# Nanobody edits against a universal stress protein

An aspartate in a loop, just past the end of a strand, stands out in this largely nonpolar site on a universal stress protein from Halalkalicoccus jeotgali. All structures here were modeled, so every effect on binding is a prediction and not a measurement.

Target: MIVAAAIDGGRSSGHLVSEAAELADALGRELHVIHVMEQADMKQGTGDVEGPDARSIKQQAKDIAADTSSATSADFTPIGLIGQPVREVIEYTKVTI

Starting nanobody: QVKLEESGGGSVQAGGSLRLSCAASGHTYSNYAMGWFRQVPGKEREGVARISVSGGSTWYADSVRDRFTISQDNAKNTVYLQMNSLKLEDTAIYYCTLELGLGSDSYSFVFVWGQGTQVTVSS

Modelled complex:
Amino acid sequence: MIVAAAIDGGRSSGHLVSEAAELADALGRELHVIHVMEQADMKQGTGDVEGPDARSIKQQAKDIAADTSSATSADFTPIGLIGQPVREVIEYTKVTI
Amino acid sequence: QVKLEESGGGSVQAGGSLRLSCAASGHTYSNYAMGWFRQVPGKEREGVARISVSGGSTWYADSVRDRFTISQDNAKNTVYLQMNSLKLEDTAIYYCTLELGLGSDSYSFVFVWGQGTQVTVSS
């Protein structure tokens, strides 16, 4: 089982990732950092939302997770998902080893 | 050090009671939630109960409503699941869950499962 850190890419995400890294280390688990692209954010986002491809949108979300966590010294796996953040993260953690 | 520790599982006859505990110590967030999921082998994990520790809001699955009570110890970052009137169908592995970082940020949070504790209800 993993520790999942869902982040929105905002200013406090680095602190949340640091807390998640400490928990992952204490539990002897991998850290996965996840950004979920919401459908509403896709309509209202400042990024490129024209002609979306689900794989491209997941890659953009993965890049946000990776970039937001790049200052973290702990190992992590960046993950991009599409959907409702809480639901998608919980479902992701159910099937991840 | 942050810790997530479950206890209180075991065997009980139908109609009996058990109390599960889950301690989530060492984190710095004041606004967090804890809960319980359960899993019957071969089935998906299902939500059982959740409590928002900062706001005191509770949620229960329909199948356990009026039989299970989730509560918190304000000083110890510990939640309890009081399980009364237990039925054979309540037999499962019960997982504690921790959600950190709930607050003014849009959806930033940490989610982690406990190791699980077995509850066995026999007739």

Residues are numbered sequentially along each chain, not by an antibody scheme. The binder's CDR3 initially ran along the target's strand from Val3 to Ile7 and reached that aspartate, Asp8, with helices on either side. Each step was compared with the parent sequence, the best design up to that point.

## 1. F109Y and V110D

In the F109Y/V110D variant, predicted recognition of the target was far poorer than in the parent sequence. In CDR3, Phe109 had packed against target Ala6, Val86 and Val89, and Val110 against Leu16 and Ala20. The variant could not be placed reliably. A hydroxyl and a charge may both be costly on these nonpolar surfaces.

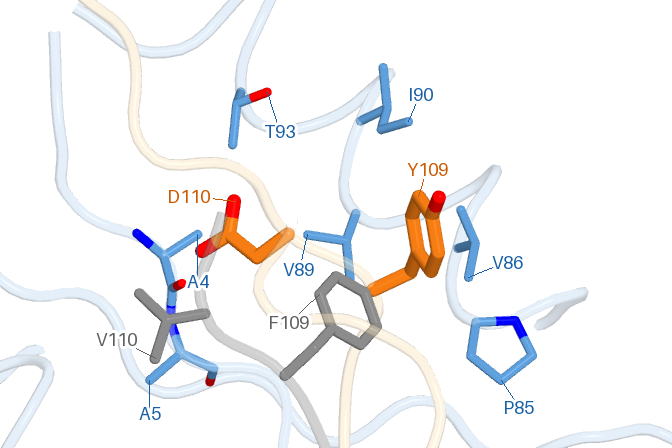
F109Y and V110D laid onto the earlier pose near target Ala4, Val86 and Val89, with old side chains gray, new ones orange and target residues blue. In every panel, a dashed line is a polar contact in that particular model; only those that persist from model to model count as bonds in the text.

## 2. Y107K and F111A

Versus the parent sequence, Y107K with F111A was predicted to bind much worse. The binder's Tyr107 had rested on target Ile7, Asp8 and Pro85 and hydrogen-bonded to His35 and the backbone of Ile7 and Val36. Its Phe111 had covered Ile90 and Thr93. No dependable pose emerged, plausibly because two large rings were removed together.

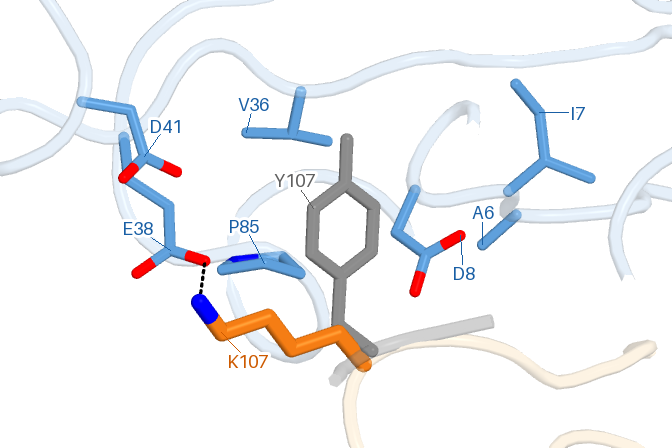
Y107K near target Ile7, Asp8, Val36 and Pro85.

## 3. F109H

The F109H variant was expected to bind far less tightly than the parent sequence, and its placement was uncertain. This lone edit implicated the binder's Phe109 directly. Histidine is aromatic but smaller and more polar, probably a poor match for target Ala6, Val86 and Val89.

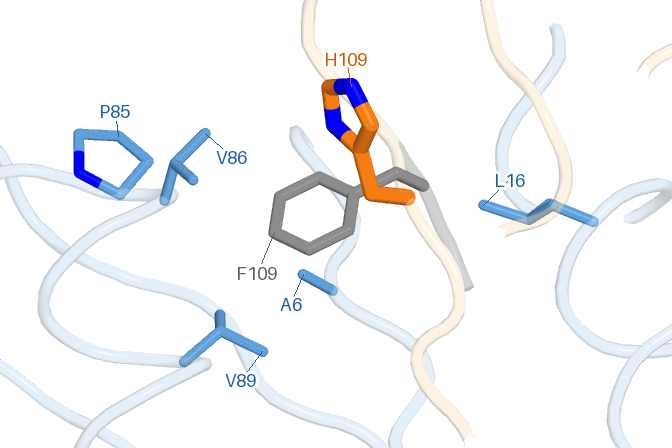
F109H beside target Ala6, Val86 and Val89.

## 4. H27G and F109Y

Predicted binding after H27G and F109Y was sharply reduced. CDR1 position 27 had no stable contact with either side chain. Tyr109 kept the backbone hydrogen bond to target Ala6 but stopped packing against it. The binder's Ser108 also lost its bonds to Asp8, and Val110 left Ala20, suggesting that the added hydroxyl displaced the loop.

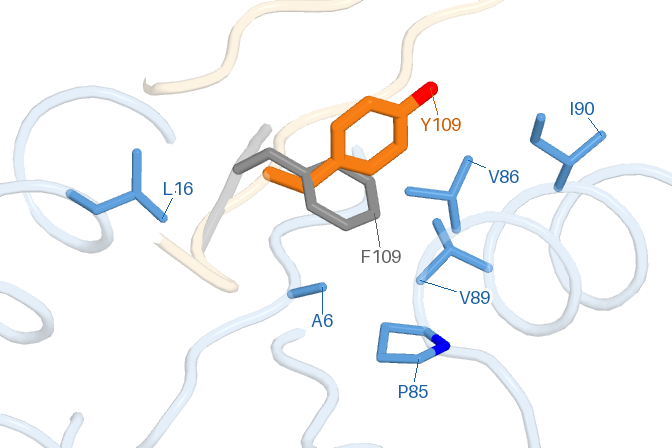
F109Y among target Ala6, Val86 and Val89.

## 5. T28S and S108N

With T28S and S108N, the binder was expected to bind more tightly, and both edits were carried forward. CDR1 position 28 only grazed target Glu19 before and after. Asn108 kept serine's hydrogen bonds to the side chain and backbone of Asp8 and added one to Ser13. The longer amide's reach is the likelier explanation, though neither edit was tested alone.

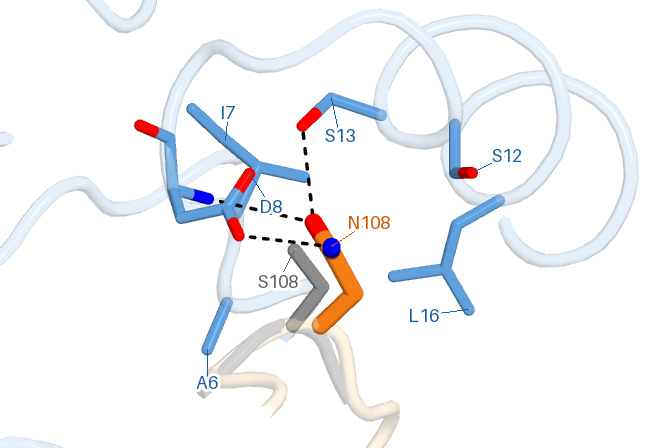
S108N beside target Asp8, Ser12 and Ser13.

## 6. Y29W and F109H

Pairing Y29W with F109H gave a much worse prediction than the parent sequence. In CDR1, Trp29 packed against and hydrogen-bonded to target Glu19, which tyrosine had only brushed. His109, however, lost packing on Ala6 and Val89, and the binder's Asn108 traded a bond to Asp8 for one to Ser12. Given step 3, histidine could account for the loss, leaving tryptophan's value unknown.

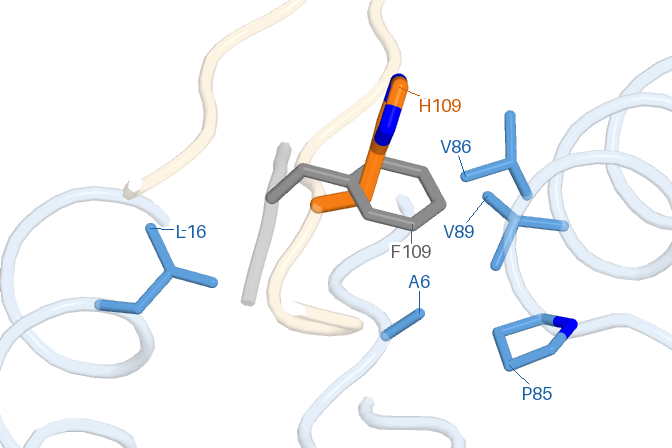
F109H facing target Ala6, Val86 and Val89.

## 7. N108F

In the N108F variant, modeled recognition was far poorer than in the parent sequence. The ring lay against target Ile7, Asp8, Ser12, Ser13 and Leu16, but could not replace asparagine's hydrogen bonds. The binder's Phe111 also lost contact with Thr93. Covering polar groups without offering them a partner probably cost more than the packing returned.

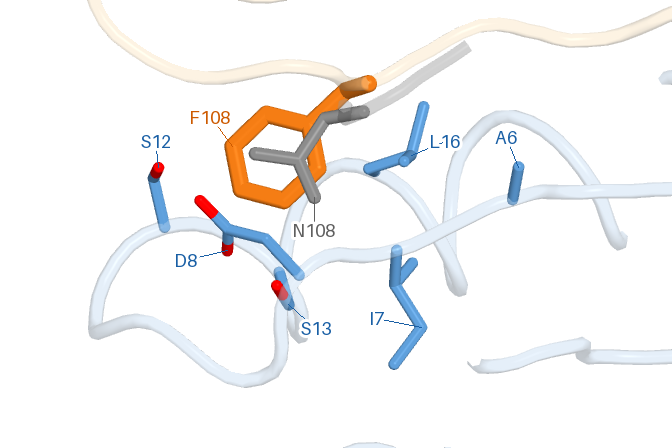
N108F against target Asp8, Ser12, Ser13 and Leu16.

## 8. Y107R and F109L

Versus the parent sequence, Y107R with F109L was predicted to bind much worse. Tyr107, which in this parent packed on target Asp8, Glu38 and Pro85, gave way to an arginine that formed salt bridges with Glu38 and Asp41 but left Pro85. Leu109 kept only the backbone bond to Ala6. The new charge pairs apparently could not offset the lost ring packing.

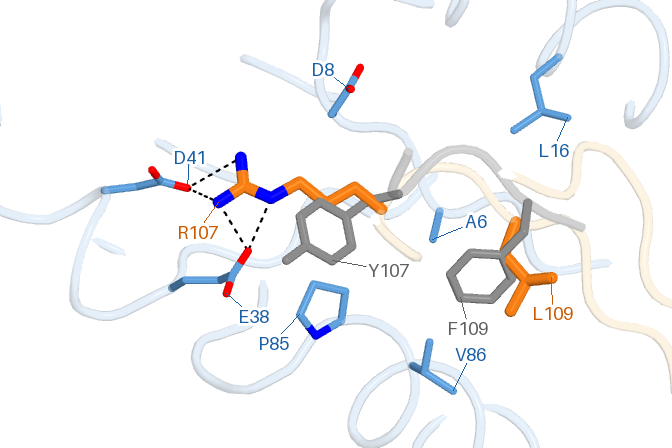
Y107R and F109L near target Ala6, Glu38, Asp41 and Pro85.

## 9. S106T

The S106T variant was expected to bind about as tightly as the parent sequence and was not kept. The binder's Ser106 had bonded to target Asp8 in the starting design, but by now had no persistent contact. Threonine made none either, consistent with a methyl group that had little to touch.

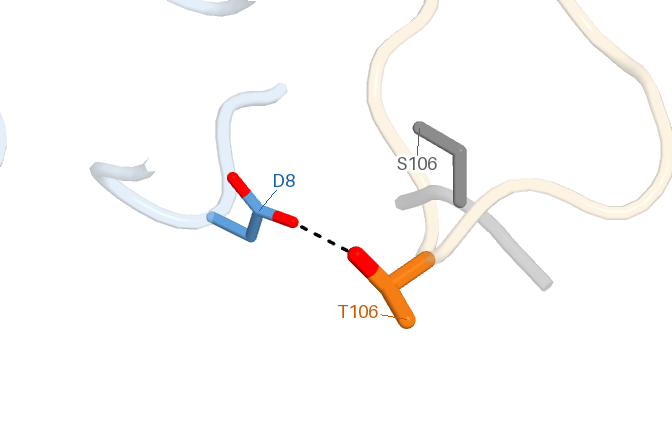
S106T near target Asp8.

## 10. N108D and V110L

Predicted binding after N108D and V110L fell steeply. Asp108 still hydrogen-bonded to target Ser13 and the Asp8 backbone, but lost the bond to Asp8's side chain and put a negative charge beside it. Leu110 added Ala5 to valine's contacts with Leu16 and Ala20. Repulsion is the more evident suspect, although leucine may have contributed.

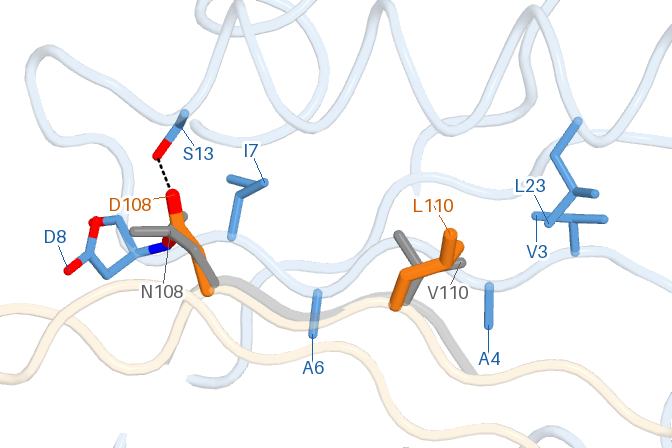
N108D and V110L near target Ala4, Asp8, Ser13 and Leu23.

## 11. V110S

With V110S, the binder was expected to bind far less tightly. Valine had packed against target Leu16 and Ala20, whereas serine only skimmed them and the strand's Ala4 and Ala5. A small polar side chain presumably left this hydrophobic space between strand and helix underfilled.

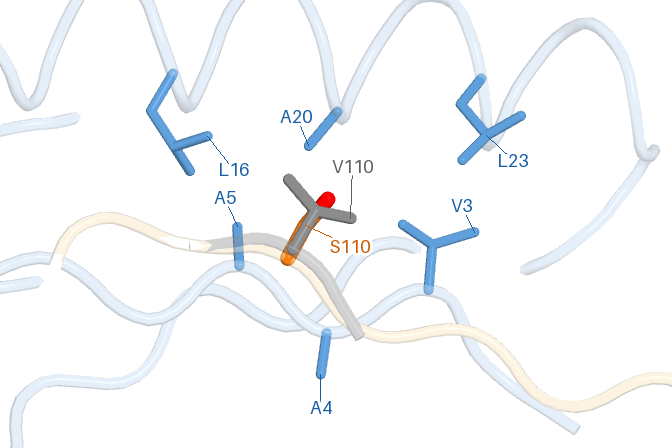
V110S facing target Ala5, Leu16 and Ala20.

## 12. F111I and V112L

Combining F111I with V112L gave a much worse prediction than the parent sequence. The binder's Phe111 had lain on target Ile90 and Thr93, and Val112 on Val3 and Leu23. The variant had no trustworthy pose to explain the loss. Both replacements were hydrophobic, so shape may matter at one or both positions.

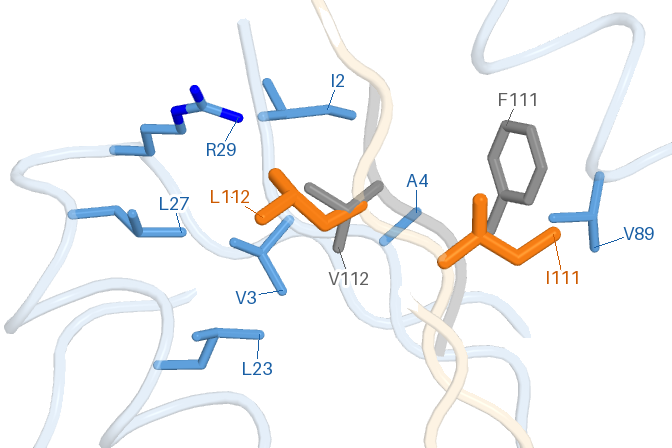
F111I and V112L near target Val3, Ala4, Leu23 and Val89.

## 13. G55D and V110I

In the G55D/V110I variant, predicted recognition improved over the parent sequence, and both edits were retained. CDR2 position 55 made no lasting contact as glycine or aspartate. Ile110 kept the packing on target Leu16 and Ala20 and extended it to Glu19. Isoleucine preserves valine's branching and adds a carbon, which may fill the space better, but its share of the gain was not isolated.

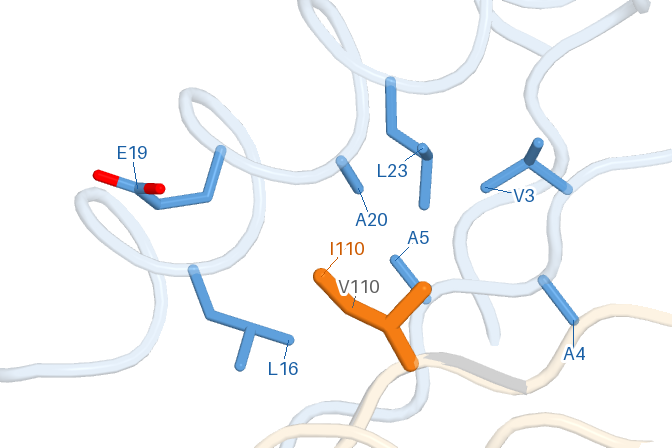
V110I beside target Leu16, Glu19 and Ala20.

## 14. E99Q

Versus the parent sequence, E99Q was predicted to bind better and was carried forward. In CDR3, Glu99 had no consistent contact, and glutamine only grazed target Val86. Elsewhere, the binder's Gln1 gained packing on Ala26 and Tyr29 a hydrogen bond to Glu19. The local contacts explain little, but removing a negative charge may help near an acidic target.

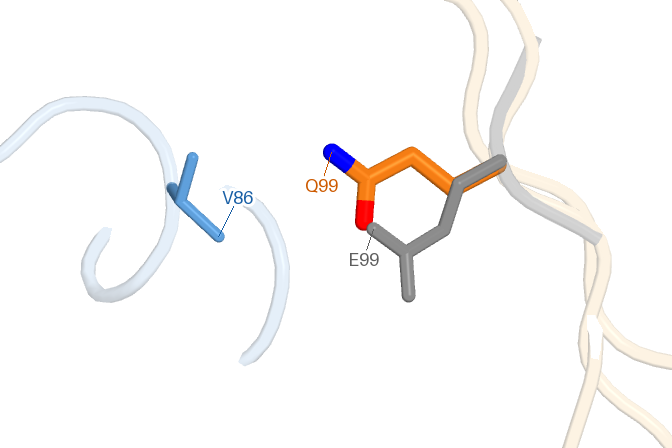
E99Q near target Val86.

## 15. Y107R and F109I

The Y107R/F109I variant was expected to bind far less tightly than the parent sequence. Arg107 formed a salt bridge with target Asp8 but gave up tyrosine's contacts with Ile7, His35, Val36 and Pro85. Ile109 kept its backbone bond to Ala6, yet packed on Ile97 instead of Ala6, Pro85, Val86 and Val89. Framework residue Phe37 also left target Ile90 and Lys94, suggesting a wider shift.

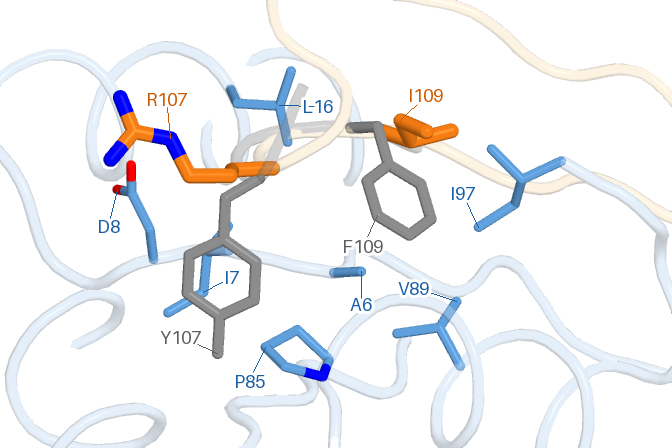
Y107R and F109I near target Ala6, Asp8, Pro85 and Ile97.

## 16. F111R

Predicted binding after F111R was greatly reduced. Arginine kept the backbone bond to target Ala4 but lost the ring's packing on Ile90 and Thr93. In the framework, Phe37 left Ile90, and Arg45 and Trp113 lost hydrogen bonds to target Lys94 and Thr93, respectively. Phe111 thus seemed to support neighboring contacts as well as its own.

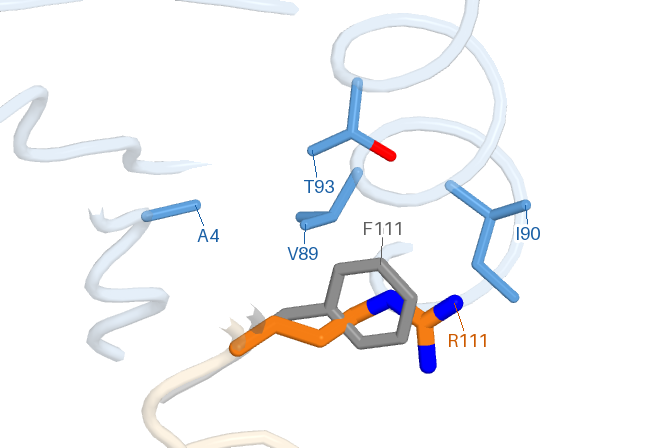
F111R beside target Ala4, Ile90 and Thr93.

## 17. N108L and F109I

With N108L and F109I, the binder was expected to bind much less tightly, and no reliable pose was found. Leucine could not supply Asn108's side-chain bonds to target Asp8 and Ser13, and isoleucine lacked the ring that had spanned Ala6, Pro85, Val86 and Val89. Either loss may have been enough.

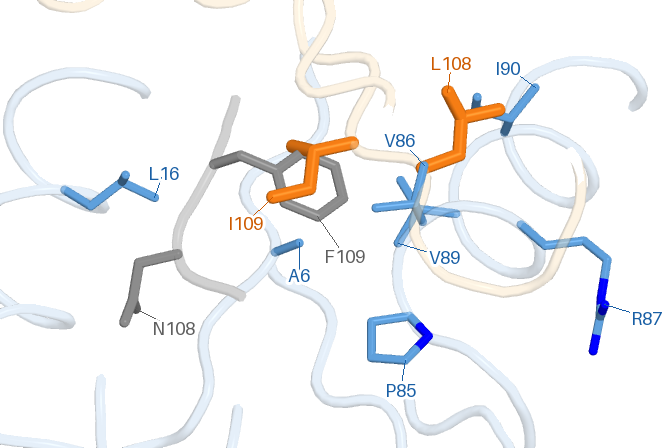
N108L and F109I laid onto the earlier pose near target Ala6, Leu16, Pro85 and Val86.

## The final design and what the target favors

The best design came from step 14 and carried T28S, G55D, E99Q, S108N and V110I. It was predicted to bind far better than the start, with a confidently modeled interface.

Final sequence: QVKLEESGGGSVQAGGSLRLSCAASGHSYSNYAMGWFRQVPGKEREGVARISVSDGSTWYADSVRDRFTISQDNAKNTVYLQMNSLKLEDTAIYYCTLQLGLGSDSYNFIFVWGQGTQVTVSS

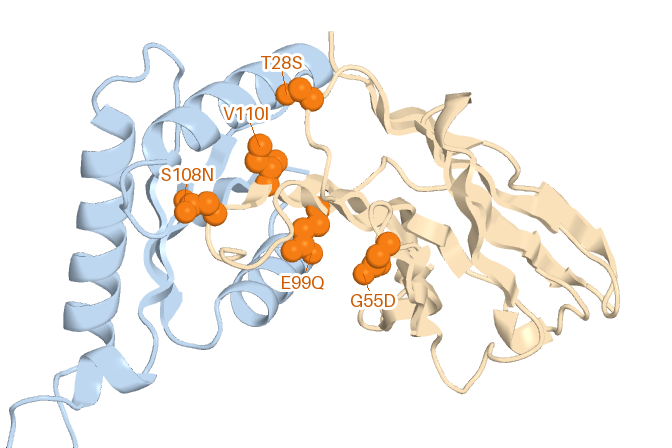
The whole final complex, with the target pale blue, the binder pale orange and side chains that differ from the start as orange spheres.

The predictions favored a CDR3 paired with the target's strand through backbone bonds from Phe109 to Ala6 and Phe111 to Ala4. Both positions did best as phenylalanine, the first against target Val86 and Val89, the second against Ile90 and Thr93. Position 110 suited a branched hydrophobe against Leu16 and Ala20, with isoleucine in the best design. Position 108 favored a neutral hydrogen-bonding side chain, such as asparagine, for Asp8 and Ser13, and position 99 preferred glutamine to glutamate.

The binder's Tyr107, Val112 and framework residues Phe37, Arg45 and Trp113 completed the core interface. The first two were changed only alongside other edits, and the last three were never varied. The predictions argued against polar side chains at 109 to 111, a bulky hydrophobe or an acid beside target Asp8, and trading aromatic packing for salt bridges.